# Editing an antibody Fv against a recombinase from Intestinibaculum porci

Target recombinase sequence: MDKEYHLDRYFDFSQYSEDFFEEEGHQDILDDYKEYLEEFTLELEKSLKPKTIARHLFNVSFYLIDYCLFYSGDDLEGSLSLGNLDDFFGRWYQYKCMWSTPTSVKQTIAGLKKFYKVMLAHGHIDNEHYDDFIDTIKEYKDDWAIAMAEFNTPKDDFWW

Starting antibody Fv: VH: EVQLVESGGGLVQPGGSLRLSCAASGFTIFDYEMHWVRQAPGKGLEWVASINTNMGLTSYADSVKGRFTISADTSKNTAYLQMNSLRAEDTAVYYCAREDSNVNEDTDPDDSILYWGQGTLVTVSS VL: DIQMTQSPSSLSASVGDRVTITCRASQSIGNALAWYQQKPGKAPKLLIYSASNLESGVPSRFSGSRSGTDFTLTISSLQPEDFATYYCQQFYYDDATFGQGTKVEIK

Backbone model:
Amino acid sequence: MDKEYHLDRYFDFSQYSEDFFEEEGHQDILDDYKEYLEEFTLELEKSLKPKTIARHLFNVSFYLIDYCLFYSGDDLEGSLSLGNLDDFFGRWYQYKCMWSTPTSVKQTIAGLKKFYKVMLAHGHIDNEHYDDFIDTIKEYKDDWAIAMAEFNTPKDDFWW
Amino acid sequence: EVQLVESGGGLVQPGGSLRLSCAASGFTIFDYEMHWVRQAPGKGLEWVASINTNMGLTSYADSVKGRFTISADTSKNTAYLQMNSLRAEDTAVYYCAREDSNVNEDTDPDDSILYWGQGTLVTVSS
Amino acid sequence: DIQMTQSPSSLSASVGDRVTITCRASQSIGNALAWYQQKPGKAPKLLIYSASNLESGVPSRFSGSRSGTDFTLTISSLQPEDFATYYCQQFYYDDATFGQGTKVEIK
Repeated sequence: MDKEYHLDRYFDFSQYSEDFFEEEGHQDILDDYKEYLEEFTLELEKSLKPKTIARHLFNVSFYLIDYCLFYSGDDLEGSLSLGNLDDFFGRWYQYKCMWSTPTSVKQTIAGLKKFYKVMLAHGHIDNEHYDDFIDTIKEYKDDWAIAMAEFNTPKDDFWW
Repeated sequence: EVQLVESGGGLVQPGGSLRLSCAASGFTIFDYEMHWVRQAPGKGLEWVASINTNMGLTSYADSVKGRFTISADTSKNTAYLQMNSLRAEDTAVYYCAREDSNVNEDTDPDDSILYWGQGTLVTVSS
Repeated sequence: DIQMTQSPSSLSASVGDRVTITCRASQSIGNALAWYQQKPGKAPKLLIYSASNLESGVPSRFSGSRSGTDFTLTISSLQPEDFATYYCQQFYYDDATFGQGTKVEIK
């Protein structure tokens, strides 16, 4: 008997239907991400309020699915790579997402830290992958925040 | 300096419509959840609506659902409240407010309303 | 809908008194509660966020606490500028509802 997914309470996963990915053939990876996001949701429900859960699901799914799967063609393990993280936060997110800001960078990092901690706890990644991810965040997060601020702050302040 | 300036209030007949504006400065409204809160003369505060432009989410009090629409124009850094089918009980001062969303990557947000506008009066009367 | 029941609706007190205002949530909201002060003709001012955290610039005579679904705002020694109306607000649910308010008046 199929259970009702908790993630559907906070996030419209149906936007990623098979028709959306038909030409790319990534359905198995997408199905895996849905299960990982369900595990993530169940853990968040233990301590977080609904709108915080929804924000994390939105931000984390945007990285994992819109970028890693759809643009980069990568699964969970590939999503942890420096290449994907730096290209997303340092370039792609700014250019492809009209609503991205220094605040949304920090919110997405917060969501990803929580998500990969759950993935480690559930055995989907190992300690080496998780530690490398945390080191990447520590080394690059300030650069990403500065880059996003420069992108979103045209030279209006300069002209006064 | 964070500043919120409401406008568009006034006198309107029952069944009429009015659009309130909240011009924001000192921050980008896309980054924060914006709220409308009203206060009828001599009464308490009543939450009306909220918008999270970043996530595309809106919420409404039951008393205004189906009649009011909250929106935002990030290019103008302005939030709006479109009020239709107005009733006498909608008479109030309407405040625009910014929710203070914590952006710490290690902790979750401590939501509250830190910044309020001065309010704009809406009077619904024959 | 979550209801925030605030009590008392009004109280009279003298300068120097300890004042306690309570707010009860109709269901669990964790620590997602803020307290506000409002003076006549002014917008509300944030005092306490996340149930117990004092907002910057707010005097230390203000404090907040939680026991289950019961939340308390305390003014340890009432000052002349503290005569105002106080509101609680929850941020746990999408409908960020307020309590009815407590008016603190000069005795």

The site was a lysine-rich surface, largely helical, formed around target residues 48–59 and 97–114 together with Lys141. In the starting model, acidic side chains of heavy CDR-H3 faced the lysines, CDR-H1 lay by Trp99 and Thr101, and CDR-H2 covered Ala54, Arg55 and Phe58.

Numbering is sequential along each chain. Antibody residues are marked heavy or light, and unmarked residues belong to the target. Each design was compared with the template, meaning the best design up to that point. All structures and binding effects here came from computation, not measurement.

## 1. Heavy N54K

Heavy N54K was predicted to stabilize the complex. In CDR-H2, heavy Asn54 had only grazed Phe58, Gln107 and their neighbors. The lysine lay against Phe58 and hydrogen-bonded to Gln107, a pairing that probably suited its long hydrocarbon stem and polar tip.

Nearby, heavy Asp31 gained hydrogen bonds to Ser104 and Gln107, and heavy Phe30 reached Cys97, although heavy Asp111 lost its salt bridge to Lys51. This design became the template.

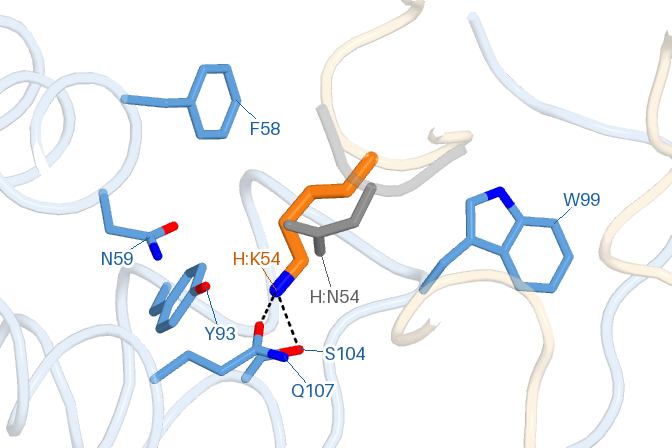
Heavy N54K near Phe58 and Gln107, with the old side chain in gray, the new one in orange and target residues in blue. Only one of the repeated predictions is pictured each time, with dashes for its possible hydrogen bonds; some don't hold up in repeat predictions, and the text doesn't count them.

## 2. Heavy K54W + D111Y

Predicted affinity fell with heavy K54W + D111Y. The tryptophan rested against Trp99, Ser104 and Gln107 but lacked the lysine's hydrogen bond. In CDR-H3, heavy Tyr111 contacted Lys49, Lys51 and Arg55 and hydrogen-bonded to Thr52, giving up the aspartate's salt bridges to Lys49 and Arg55.

The new contacts of heavy Phe30 and Asp31 also vanished. Aromatic bulk apparently did not repay the lost polar interactions, though this design could not separate the two edits. Neither was kept.

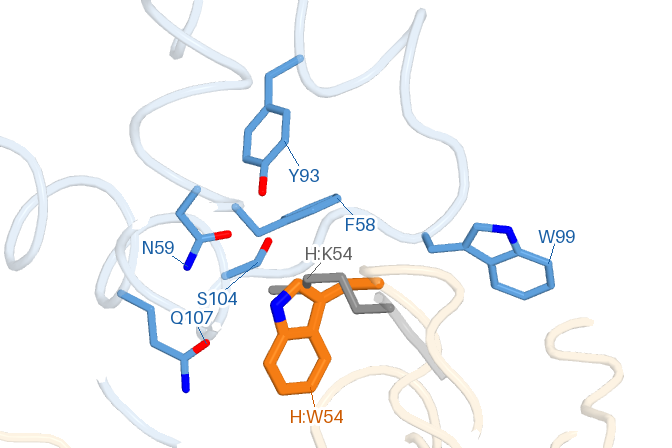
Heavy K54W beside Phe58, Trp99, Ser104 and Gln107.

## 3. Light Y92H

The calculation disfavored light Y92H. In CDR-L3, the histidine lay against Lys49 and Pro50 just as the tyrosine had, so the contacts alone did not explain the result. The larger tyrosine ring may have covered the proline and the lysine stem better, and it stayed in the template.

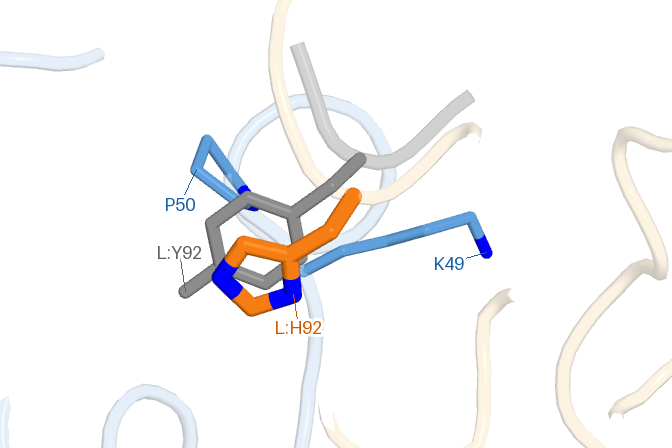
Light Y92H next to Lys49 and Pro50.

## 4. Heavy S101W

With heavy S101W, computed binding went up. Heavy Ser101 in CDR-H3 had made no lasting contact, whereas the tryptophan reached Arg55 and Gln107. A broad indole ring is a good partner for the flat ends of arginine and glutamine, and it probably filled space that serine left empty.

Heavy Tyr32 also met Thr103, and heavy Leu57 met Tyr10, while heavy Glu99 lost its salt bridge to Lys51. The edit joined heavy N54K in the template.

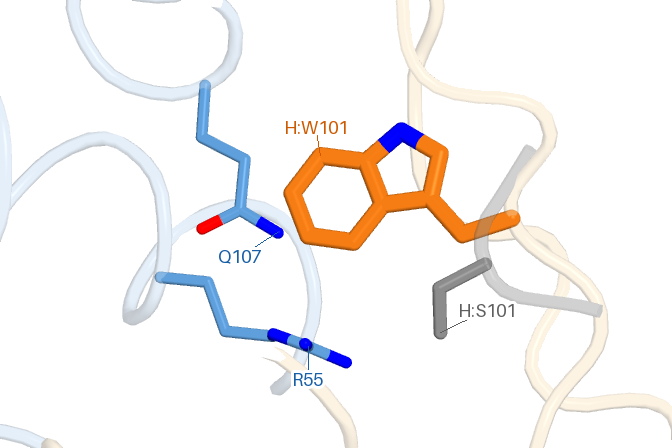
Heavy S101W with Arg55 and Gln107.

## 5. Heavy D111Y

On its own, heavy D111Y was predicted to destabilize the complex severely. The tyrosine again spread across Lys49, Lys51 and Arg55 and hydrogen-bonded to Thr52, at the price of the salt bridges to Lys49 and Arg55. Across the interface, heavy Tyr32 left Thr103.

A bulky neutral ring seemed a poor replacement for a compact acid in this basic patch. The edit was dropped, and it may also have accounted for the decline in design 2.

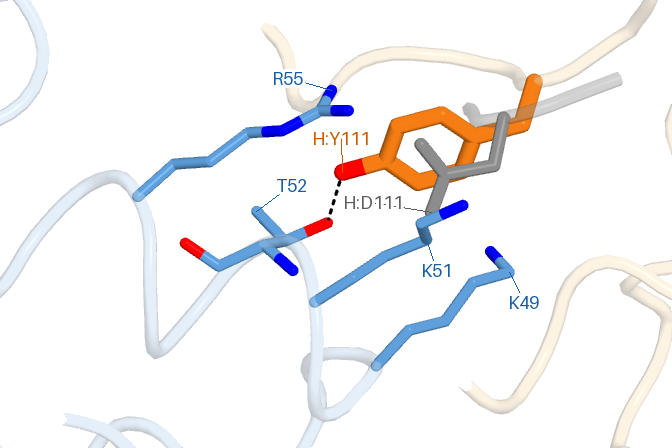
Heavy D111Y among Lys49, Lys51, Thr52 and Arg55.

## 6. Heavy F27L

Heavy F27L brought a steep fall in predicted affinity. Neither residue at this CDR-H1 position touched the target consistently, and the losses lay elsewhere: heavy Asp111 no longer nestled against Lys49, and light Asp94 left Tyr10.

Phenylalanine here commonly supports the CDR-H1 fold from within, so an indirect effect on loop shape was plausible, though unproven. Heavy Phe27 was retained.

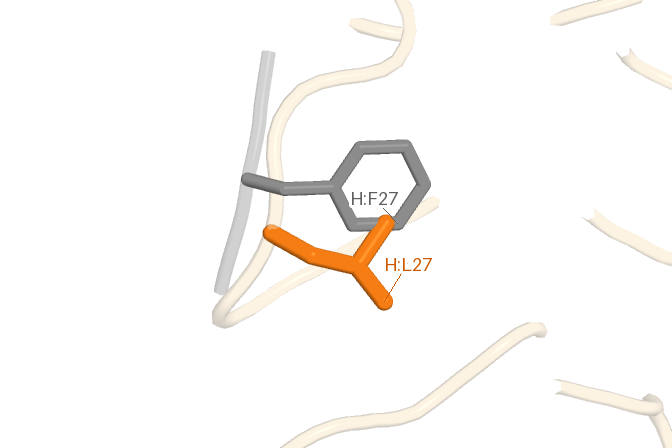
Heavy F27L, with the old binder laid onto the new pose and no target residue close enough to draw.

## 7. Heavy L57I + P109A

Computed binding went down for heavy L57I + P109A. In CDR-H2, the isoleucine kept the leucine's contact with Tyr10 and added Arg9. In CDR-H3, the alanine lost the proline's contacts with Thr52 and Arg55. The antibody shifted on the target, and heavy Phe30 came away from Cys97 and Ser100.

Removing the proline ring may have cost both surface fit and loop rigidity, but neither edit was isolated. The template was unchanged.

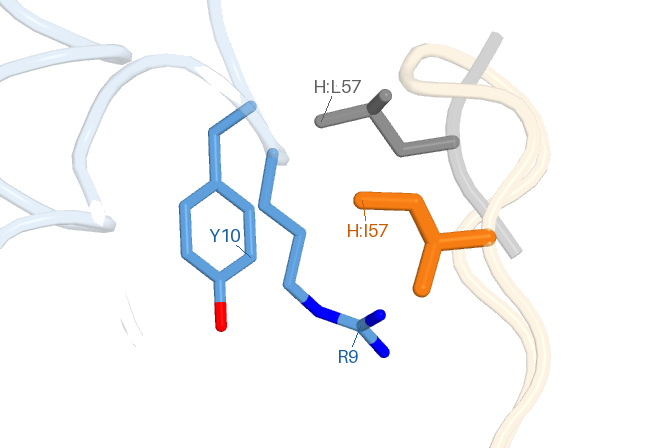
Heavy L57I near Arg9 and Tyr10.

## 8. Heavy N52Q

Heavy N52Q was disfavored by the calculation. The longer amide in CDR-H2 settled against Arg55, which the asparagine had only brushed. Arg55 also gained a hydrogen bond to the backbone of heavy Asp31 but lost its salt bridge to heavy Asp111, and heavy Phe30 left Ser100.

The extra reach may have disturbed a better arrangement around the arginine, and the edit was set aside.

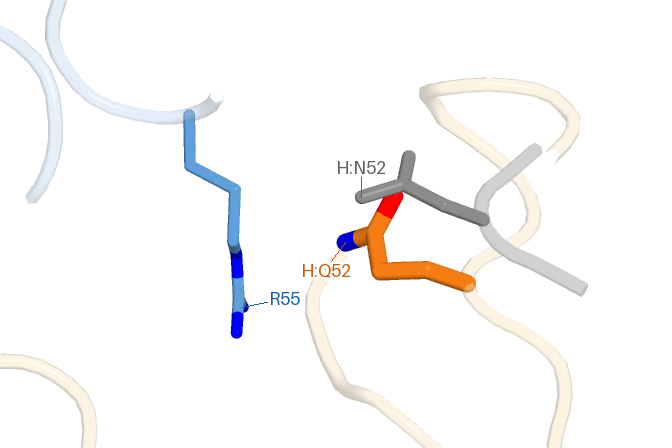
Heavy N52Q beside Arg55.

## 9. Heavy E99D

Predicted affinity dropped sharply with heavy E99D. Heavy Glu99, at the base of CDR-H3, had formed a salt bridge with Arg55. The aspartate design gave no reliable model of the complex, so its contacts could not be read.

The charge was the same, which suggested that the glutamate's length mattered, either for reaching the target or for supporting the loop. The glutamate remained.

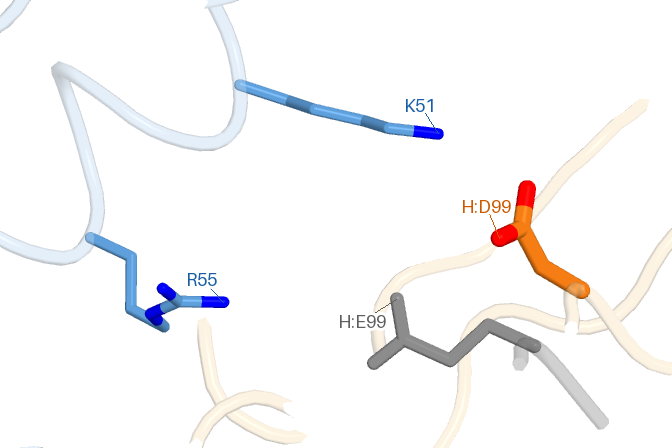
Heavy E99D with Lys51 and Arg55.

## 10. Heavy T28S + L57K

Together, heavy T28S + L57K raised predicted affinity. In CDR-H1, the serine only skimmed Thr101, where the threonine had sat firmly. The lysine gave up the leucine's contact with Tyr10 and found no regular partner, and light Asp94 lost its salt bridge to Arg9.

These losses did not explain the gain, and neither edit could be credited alone. They did suggest that contacts with Arg9 and Tyr10 were dispensable. Both edits entered the template.

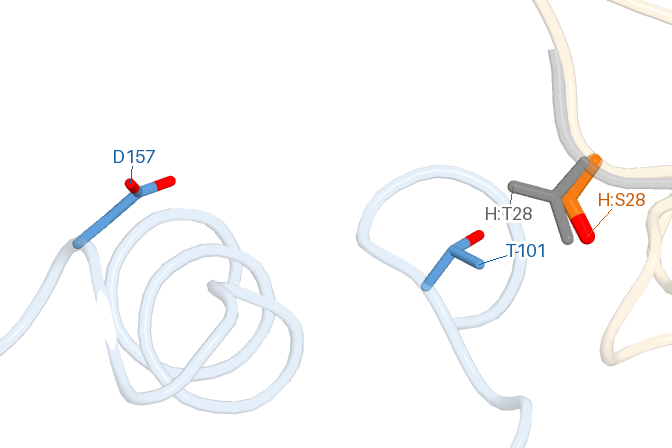
Heavy T28S with Thr101 and Asp157.

## 11. Heavy F30W + K54G

The pair heavy F30W + K54G was predicted to destabilize the complex. Heavy Trp30 kept the phenylalanine's contacts with Cys97 and Trp99 but not Ser100. Heavy Gly54 scarcely reached Phe58 and had no side chain to hydrogen-bond to Gln107. New contacts with Glu4 appeared elsewhere.

Losing the lysine was a plausible cause given design 1, although the larger ring may have contributed. Neither edit was carried forward.

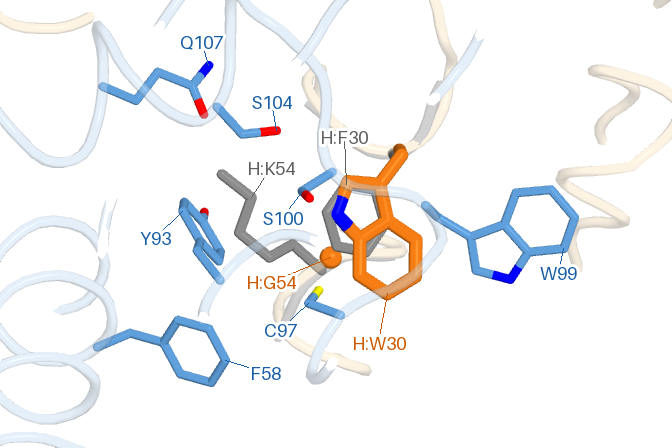
Heavy F30W + K54G near Phe58, Cys97, Trp99, Ser100 and Gln107.

## 12. Heavy D111E

Heavy D111E was strongly disfavored by the calculation. The glutamate kept the salt bridge to Lys49 and formed another to Arg55, but it no longer lay snugly against Lys49. Heavy Asp108 also left Thr52, and heavy Tyr32 left Thr103.

Negative charge was therefore not enough. Taken with the tyrosine designs, this suggested that the position needed aspartate's short side chain to let the loop sit properly. The template kept heavy Asp111.

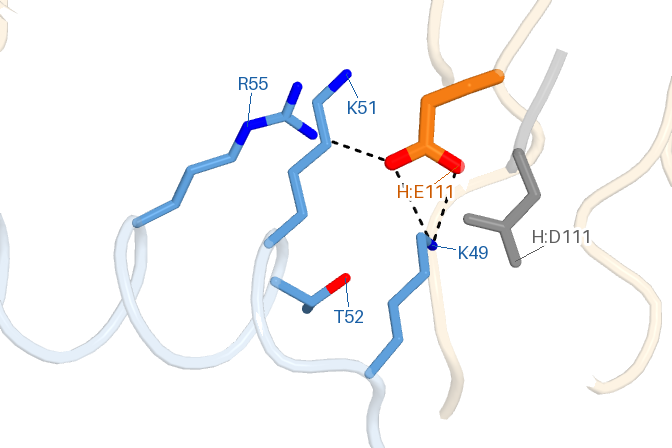
Heavy D111E among Lys49, Lys51, Thr52 and Arg55.

## 13. Heavy D108E

Lengthening another CDR-H3 acid, heavy D108E lowered computed binding. The glutamate preserved the contact with Leu48, the hydrogen bond to His56 and the salt bridge to Lys114. It leaned more on the latter two residues and lost Thr52.

Aspartate already reached these polar partners, so the added methylene may have brought only flexibility and a poorer fit. The edit was not adopted.

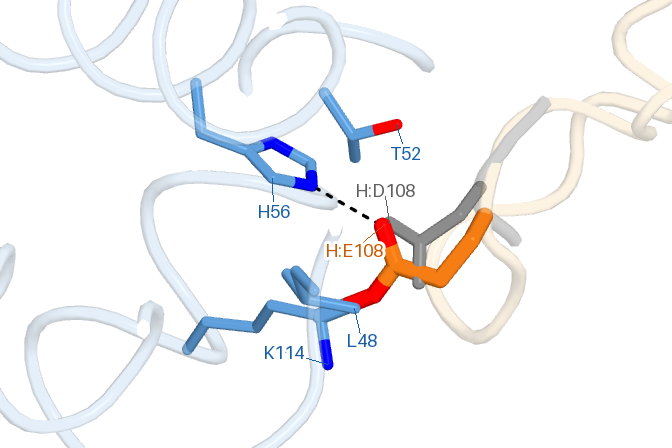
Heavy D108E with Leu48, Thr52, His56 and Lys114.

## 14. Heavy D31T

For heavy D31T, computed binding went down by a wide margin. Heavy Asp31 in CDR-H1 had hydrogen-bonded to Thr101 and Ser104, and through its backbone to Gln107. The threonine touched Trp99 and Thr101 but made none of those bonds, and heavy Tyr32 lost Thr103.

A carboxylate can accept hydrogen bonds from several hydroxyls at once, which probably suited this patch. Salt bridges gained by heavy Glu33 and Glu99 did not compensate, and the aspartate stayed.

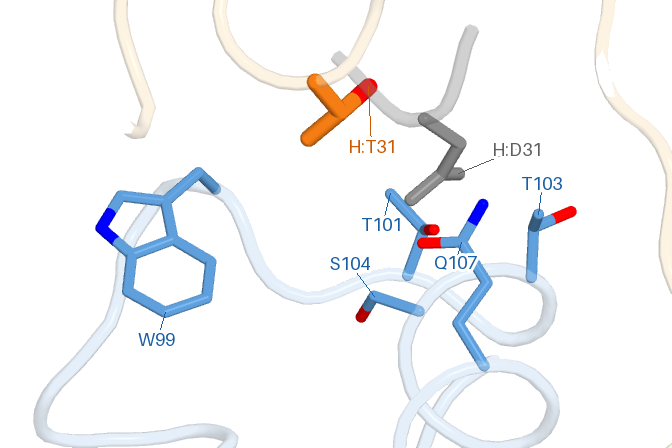
Heavy D31T near Trp99, Thr101, Thr103, Ser104 and Gln107.

## 15. Heavy Y32Q

A large loss of predicted affinity followed heavy Y32Q. The CDR-H1 tyrosine had rested on Thr103, while the glutamine made only glancing contact with Thr103 and Gln107. Heavy Val103 also lost its hold on Thr103.

The ring may have both covered the threonine and braced neighboring CDR-H3, which a flexible amide would do less well. The template was left as it was.

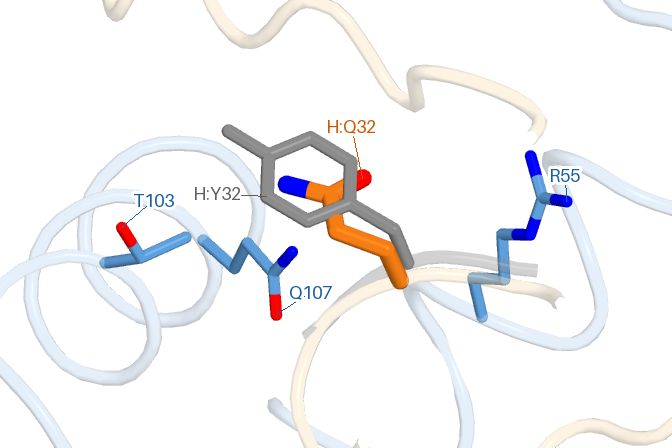
Heavy Y32Q with Arg55, Thr103 and Gln107.

## 16. Heavy W101S

The reversion heavy W101S was predicted to destabilize the complex. The serine lost the tryptophan's contacts with Arg55 and Gln107, and heavy Val103 left Thr103, although heavy Glu99 regained its salt bridge to Lys51.

This mirrored design 4 on a later template and supported the inference that the ring filled useful space. Heavy Trp101 was kept.

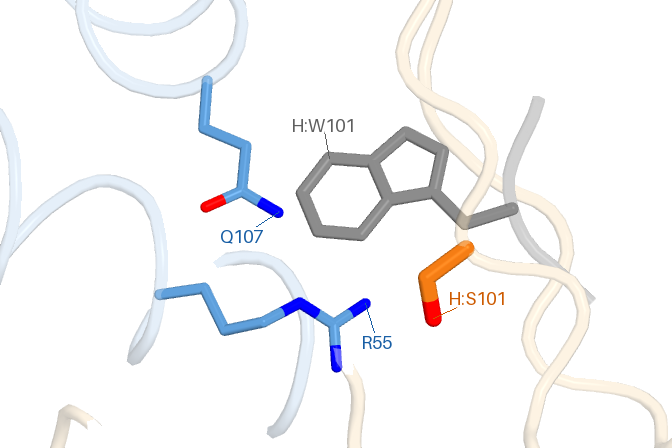
Heavy W101S beside Arg55 and Gln107.

## The final design

The best design was design 10, carrying heavy T28S + N54K + L57K + S101W. Its predicted affinity was far above that of the starting antibody, and its interface was modelled with confidence.

Final sequence: VH: EVQLVESGGGLVQPGGSLRLSCAASGFSIFDYEMHWVRQAPGKGLEWVASINTKMGKTSYADSVKGRFTISADTSKNTAYLQMNSLRAEDTAVYYCAREDWNVNEDTDPDDSILYWGQGTLVTVSS VL: DIQMTQSPSSLSASVGDRVTITCRASQSIGNALAWYQQKPGKAPKLLIYSASNLESGVPSRFSGSRSGTDFTLTISSLQPEDFATYYCQQFYYDDATFGQGTKVEIK

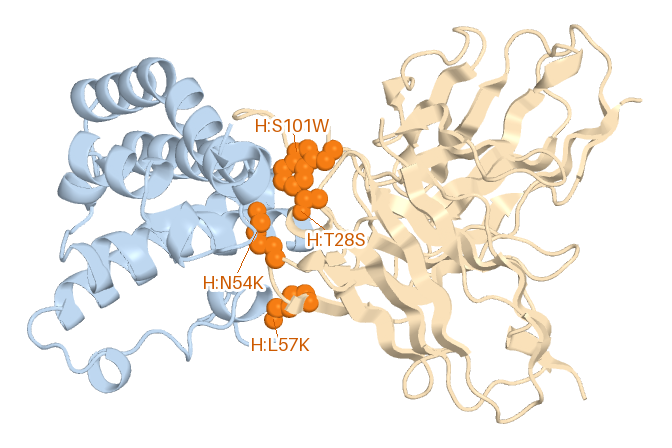
The whole final complex, with the target in pale blue, the antibody in pale orange and side chains that differ from the start as orange spheres.

## What this target wants from a binder

The predictions favored acids of the right length against the basic surface. Heavy Asp111 paired with Lys49, heavy Asp108 with His56 and Lys114, and heavy Glu99 with Arg55, and exchanging aspartate and glutamate was disfavored at each. Heavy Glu33, Glu105 and Asp106 paired with Lys51, Lys141 and Lys113, respectively, but were never varied.

Around Gln107, the calculation favored long or broad side chains: lysine at heavy 54 to lie along Phe58 and donate a hydrogen bond, and tryptophan at heavy 101 to cover Arg55 and Gln107. Beside these, it preferred aspartate at heavy 31 for Thr101 and Ser104, and tyrosine at heavy 32 for Thr103. It also preferred tyrosine at light 92, asparagine at heavy 52 and phenylalanine at heavy 27, the last without direct contact. Heavy Phe30 and Pro109 contributed contacts, but they were changed only in paired edits, as were heavy positions 28 and 57.

The predictions argued against replacing the compact acids with larger or neutral residues, and against shrinking the aromatic side chains. Added contacts or salt bridges often accompanied lower computed binding when the existing fit was disturbed.